# A nanobody against a Chromatiaceae DUF6883 protein

The target was a DUF6883 domain-containing protein from Chromatiaceae, possibly one domain of a longer chain.

Target sequence: MKIPNYSNAVVEARKVADYLLSLKHPEGESKARFFLGWGFSRRRWQLLASALTKHAEENDYSAAIQGKHGTKYVVVGSISAPKGTTPPIKTIWMVDDEEEYPRLITAYPES

Starting binder, a 112-residue nanobody: EVQLVESGGGLVQAGGSLRLSCVASGISLGFDDLAWYRQPPGNERDWVATIIDSFTSYADSVKGRFTVSRDNAKNTLYLQMNSLEPEDTATYYCWDKVDEIWGQGTLVTVSS

The target site combined helical residues, including Tyr19, Glu27, Lys31 and Phe34, with a strand surface bearing Ile65, Lys72, Lys90, Ile92 and Tyr108. All structures and outcomes here were computed, and none was measured. Numbering runs sequentially along each chain, without an antibody scheme. Every mutation was made in the binder and judged against the baseline, the best design up to that point.

## CDR1 and the neighbouring loops

The first mutant changed isoleucine 27 to leucine and glycine 30 to proline in CDR1, and isoleucine 52 to valine in CDR2. It was predicted to strengthen binding and became the baseline. Leu27 lost a marginal contact with target Gln66, Pro30 gained one with target Val74, and Val52 still rested against target Lys31 and Tyr108. The nanobody shifted, bringing its Ser28 and Leu29 onto target Ile65, while its Asp32 swapped target Lys72 for Lys90. Proline may have stiffened the loop, but no mutation was tested alone.

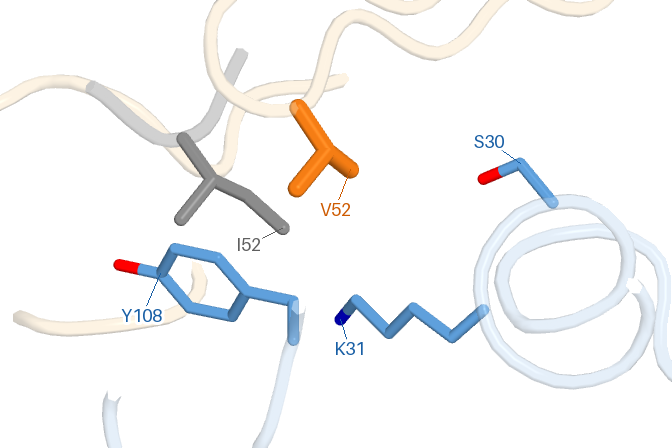
Isoleucine 52 to valine near target Ser30, Lys31 and Tyr108, with the old side chain gray, the new one orange and target residues blue. Only one of the repeated predictions is pictured each time, with dashes for its possible hydrogen bonds; the text goes by what most predictions agree on, which may be fewer bonds.

Changing aspartate 32 and aspartate 33 to glutamate was predicted to diminish binding sharply, and no reliable complex emerged. These CDR1 residues had formed salt bridges with target Lys90 and Lys31, and hydrogen bonds with target Tyr108 and Thr106, respectively. Glutamate kept the charge but added length, suggesting that reach mattered at one or both positions.

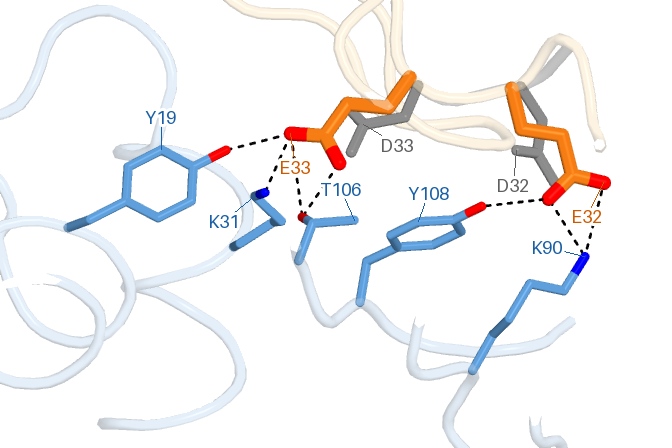
Aspartates 32 and 33 to glutamate, with target Lys31, Lys90, Thr106 and Tyr108.

Serine 28 to tyrosine, with lysine 97 to methionine and aspartate 99 to tryptophan in CDR3, gave a far poorer predicted binder whose placement was uncertain. Ser28 had touched target Ile65, Lys97 had lain against target Tyr19 and Thr106, and the Asp99 backbone had hydrogen-bonded to target Lys72. The large rings may have crowded the strands.

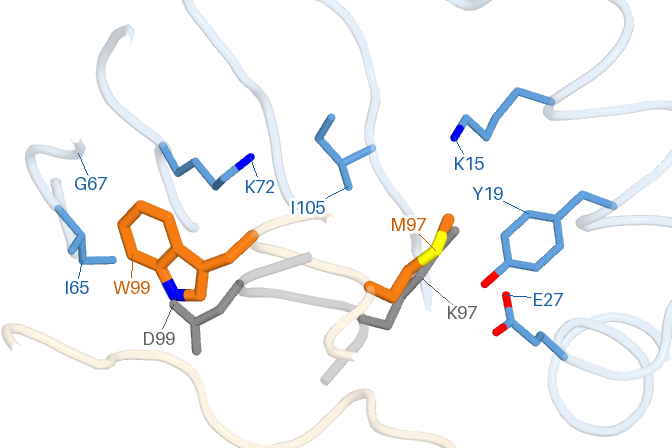
Lysine 97 to methionine and aspartate 99 to tryptophan, with target Tyr19, Ile65 and Lys72.

Aspartate 32 to valine, threonine 50 to serine and lysine 97 to phenylalanine were together predicted to weaken binding greatly. The model could not place this mutant dependably. Thr50, in CDR2, had only grazed the target, so the likelier costs were the lost salt bridge to target Lys90 or the ring introduced beside target Tyr19.

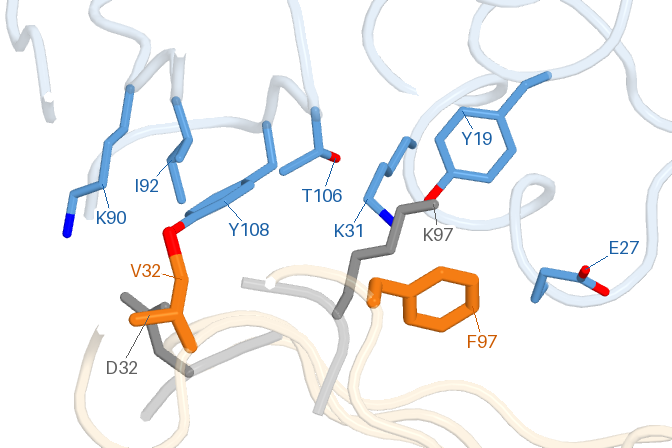
Aspartate 32 to valine and lysine 97 to phenylalanine, with target Tyr19, Lys90 and Tyr108.

The next mutant combined leucine 29 to glycine, aspartate 33 to alanine and phenylalanine 55 to tyrosine. It was a poorer predicted binder, again without a trustworthy arrangement. Glycine removed the side chain that had covered target Ile65 and Lys72, alanine could not pair with target Lys31, and tyrosine added a hydroxyl to the ring that had met target Phe34. Any of these could have contributed.

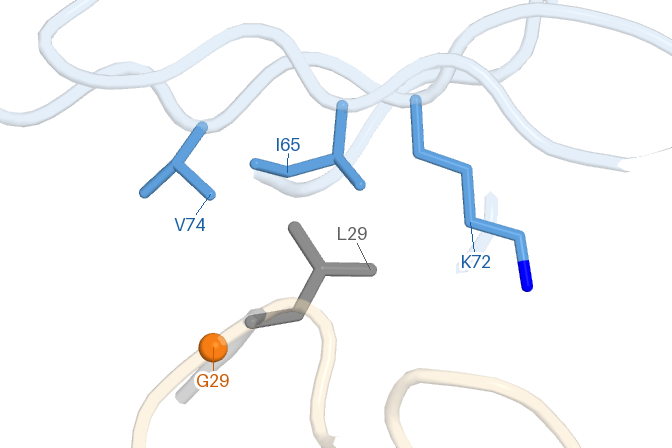
Leucine 29 to glycine, laid onto the baseline pose, with target Ile65, Lys72 and Val74.

## Target Glu27 and the CDR2 edge

Tryptophan 95 to lysine, in CDR3, was predicted to diminish binding. A hydrogen bond to target Glu27 became a salt bridge, but binder Ser28 and Pro30 lost their hold on target Ile65 and Val74. The new charge pair apparently did not repay the loss of the ring and those CDR1 contacts.

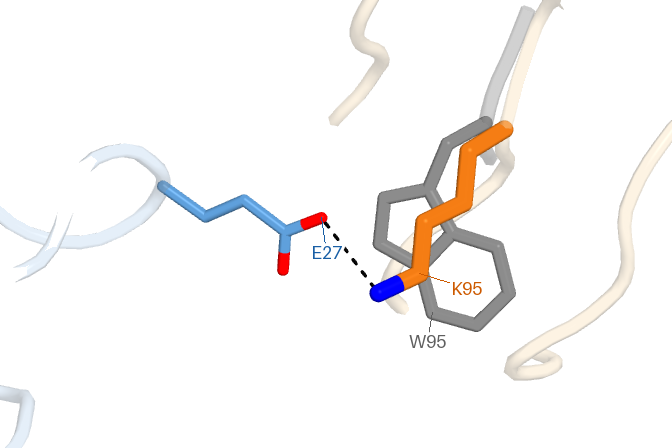
Tryptophan 95 to lysine beside target Glu27.

A much poorer predicted binder came from threonine 50 to arginine. Threonine had just brushed target Glu27 and Ser30, and with arginine no credible complex was found. Despite the nearby acid, there was probably too little room for so long a side chain.

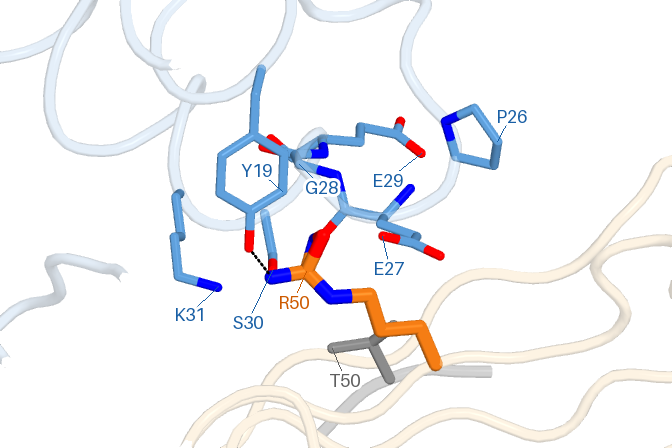
Threonine 50 to arginine, with target Glu27, Ser30 and Lys31.

Serine 54 to asparagine left predicted binding about the same, and the baseline stood. Neither residue made a lasting target contact, consistent with a CDR2 position that tolerated a small polar exchange.

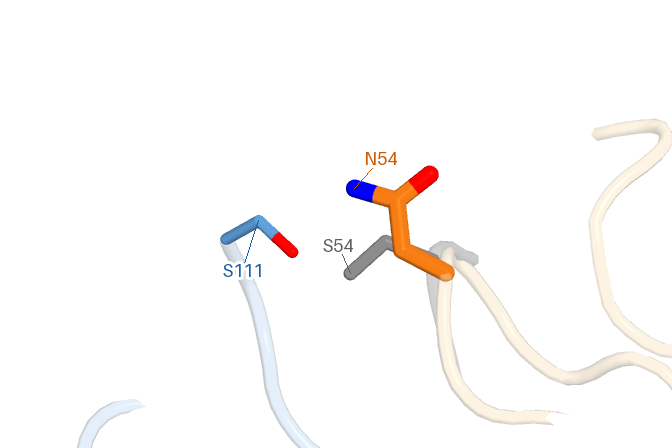
Serine 54 to asparagine near target Ser111.

## CDR3 and CDR1 between helix and strands

Lysine 97 to isoleucine with valine 98 to tyrosine was predicted to weaken binding severely, leaving the docking unresolved. Val98 had sat against target Ile92, its backbone hydrogen-bonded to target Lys72. Tyrosine may have been too bulky there, while branched isoleucine lacked lysine's reach along target Tyr19.

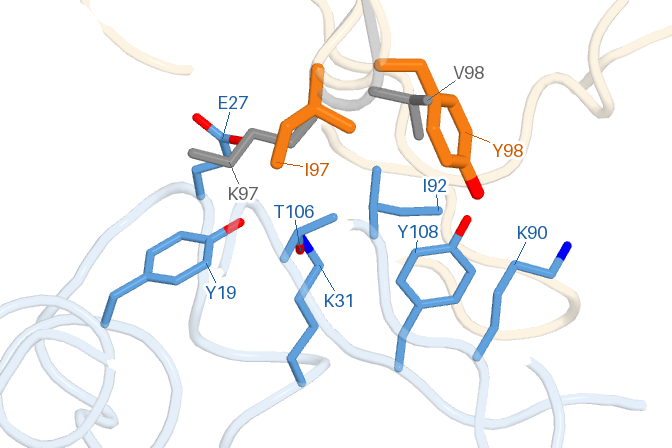
Lysine 97 to isoleucine and valine 98 to tyrosine, laid onto the baseline pose, with target Tyr19, Ile92 and Thr106.

With aspartate 32 to leucine and aspartate 33 to asparagine, the nanobody was a far poorer predicted binder and had no well-defined position. Both replacements were near aspartate in size but neutral, suggesting that charge mattered opposite target Lys90, Lys31 or both.

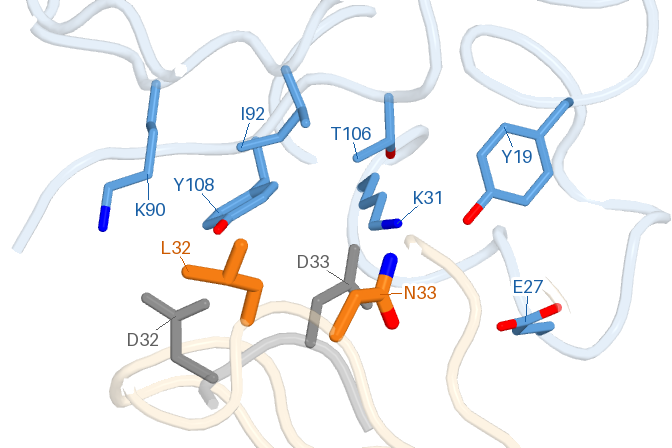
Aspartate 32 to leucine and aspartate 33 to asparagine, with target Lys31, Lys90 and Tyr108.

Leucine 29 to proline, aspartate 33 to asparagine and valine 98 to methionine were predicted to diminish binding markedly. No dependable structure showed why. The mutant gave up the charge facing target Lys31, constrained the backbone beside target Ile65 and lengthened the side chain at target Ile92, so the effects could not be separated.

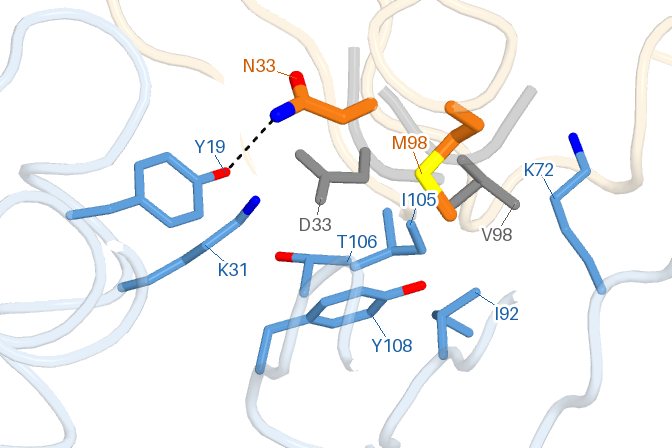
Aspartate 33 to asparagine and valine 98 to methionine, with target Lys31, Ile92 and Tyr108.

Lysine 97 to arginine was predicted to boost binding, and this mutant became the baseline. Arginine kept lysine's contacts with target Tyr19 and Thr106, adding a hydrogen bond to Tyr19 and a salt bridge to target Glu27. Binder Thr50 also gained a hydrogen bond to the backbone of that glutamate. The broad guanidinium group's extra bonding seemed to outweigh repulsion from target Lys15 and Lys31.

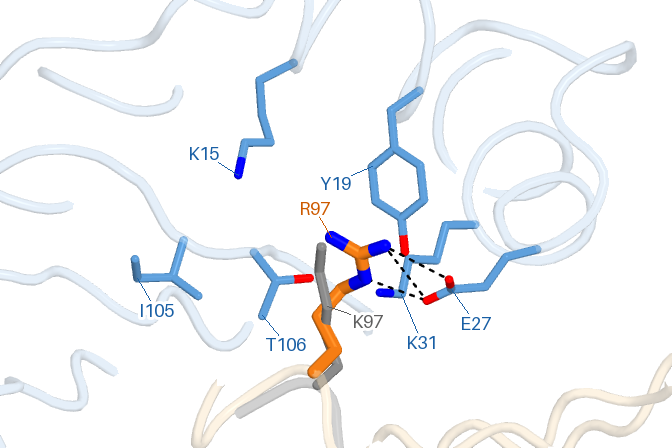
Lysine 97 to arginine, with target Lys15, Tyr19, Glu27, Lys31 and Thr106.

Arginine 97 to tyrosine produced a poorer predicted binder. The ring only skimmed target Tyr19, Glu27, Lys31 and Ile105, and arginine's hydrogen bond and salt bridge disappeared. Relieving the nearby repulsion apparently did not compensate.

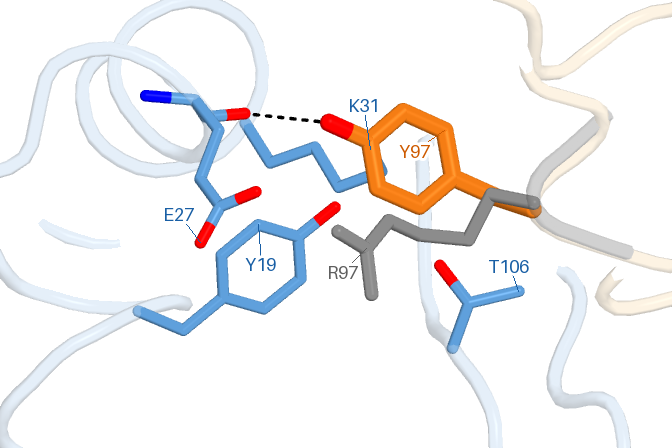
Arginine 97 to tyrosine, with target Tyr19, Glu27, Lys31 and Thr106.

Glutamate 100 to proline, also in CDR3, was predicted to weaken binding drastically, and the complex could not be modelled reliably. Glutamate had paired with target Lys72 and leaned on target Ile105. Proline removed the charge and may also have distorted the loop.

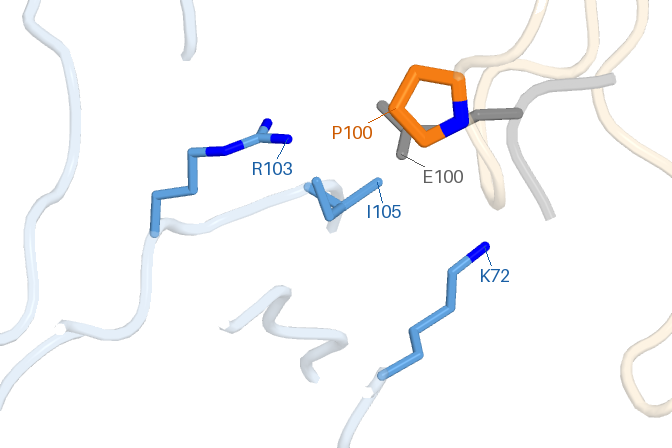
Glutamate 100 to proline, with target Lys72, Arg103 and Ile105.

## Across the three loops

Leucine 29 to isoleucine, serine 57 to tyrosine and tryptophan 95 to tyrosine were predicted to diminish binding. Ile29 added target Val74 to its neighbours, while Tyr57 and Tyr95 made firmer contact with target Ser30 and Glu27, respectively. However, binder Thr50 and Val98 lost their hydrogen bonds to the target, so the local gains may have come at the expense of the wider fit.

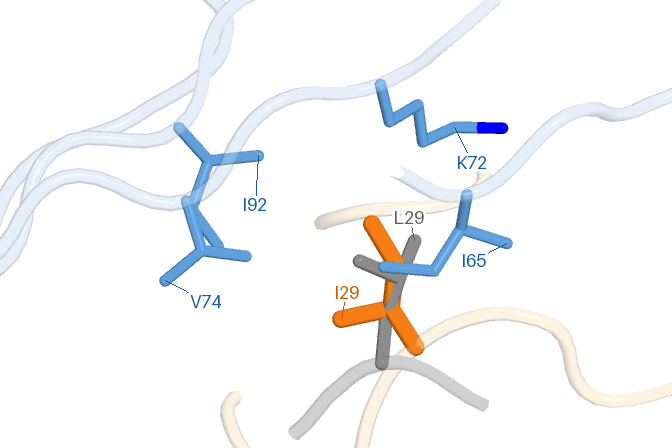
Leucine 29 to isoleucine, with target Ile65, Lys72 and Val74.

Arginine 97 to methionine with aspartate 99 to glutamate was a poorer predicted binder. Glu99 preserved the backbone hydrogen bond to target Lys72. Met97 still lay against target Tyr19 and Thr106 but lacked arginine's polar bonds, which made it the more likely cause.

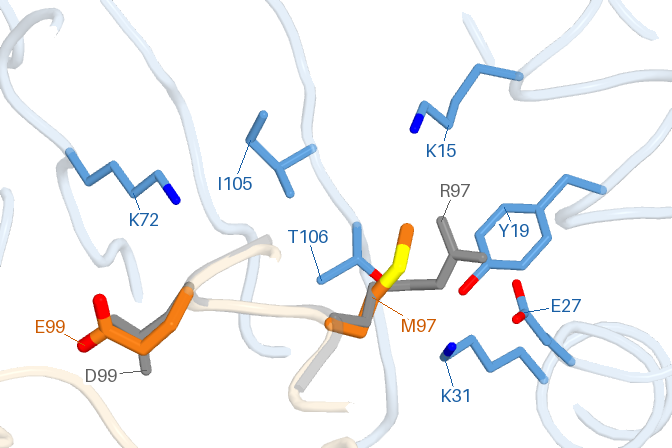
Arginine 97 to methionine and aspartate 99 to glutamate, with target Tyr19, Glu27 and Lys72.

Valine 52 to tyrosine with aspartate 99 to glutamine was predicted to boost binding greatly and became the baseline. Valine had touched only target Lys31 and Tyr108. Tyrosine also reached target Phe34 and Pro109, and hydrogen-bonded to target Ser30 and the Lys31 backbone. Gln99 lost the backbone hydrogen bond to target Lys72 and scarcely met it. The contacts pointed to the aromatic ring and its hydroxyl as the source of the gain, although neither mutation was isolated.

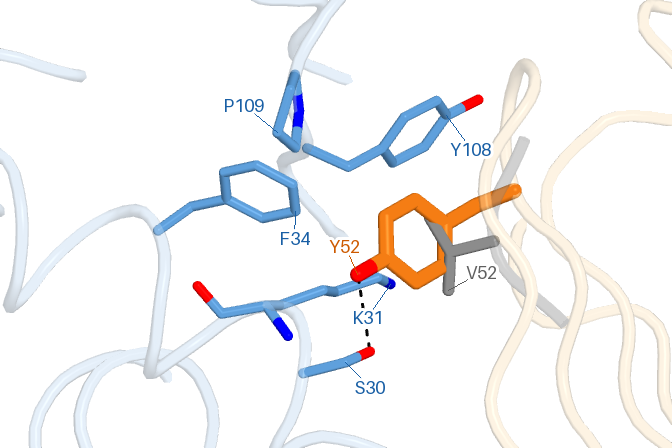
Valine 52 to tyrosine, with target Ser30, Lys31, Phe34, Tyr108 and Pro109.

## The whole interface

That last mutant was the best overall, a far better predicted binder than the start, with a confidently modelled interface. It carried forward Leu27, Pro30, Tyr52, Arg97 and Gln99.

Final sequence: EVQLVESGGGLVQAGGSLRLSCVASGLSLPFDDLAWYRQPPGNERDWVATIYDSFTSYADSVKGRFTVSRDNAKNTLYLQMNSLEPEDTATYYCWDRVQEIWGQGTLVTVSS

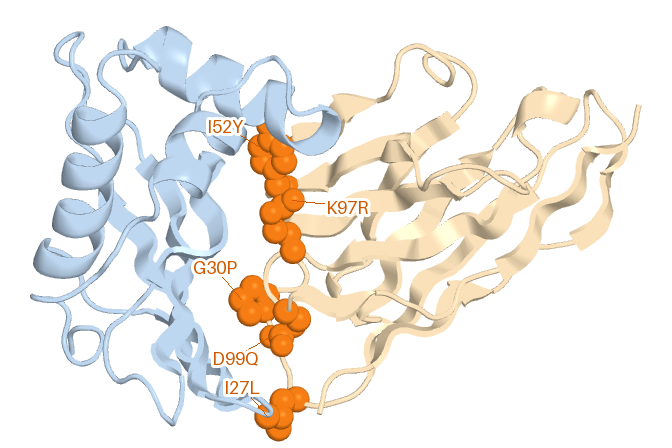
The final complex, with the target pale blue, the binder pale orange and side chains differing from the start as orange spheres.

The predictions favored a binder with short acidic side chains at 32 and 33, facing target Lys90 and Lys31, and arginine at 97, linking target Tyr19 and Glu27. The best design placed tyrosine at 52 among target Lys31, Phe34, Tyr108 and Pro109, with Phe55 alongside. Binder Leu29, Pro30 and Val98 supplied nonpolar cover for target Ile65, Val74 and Ile92, while framework Tyr37 and Trp47 met target Glu27.

Single mutations argued against arginine at 50, lysine at 95, tyrosine at 97 and proline at 100. Combined mutations suggested, less directly, avoiding longer or neutral residues at 32 and 33, hydrophobic ones at 97 and extra bulk at 98.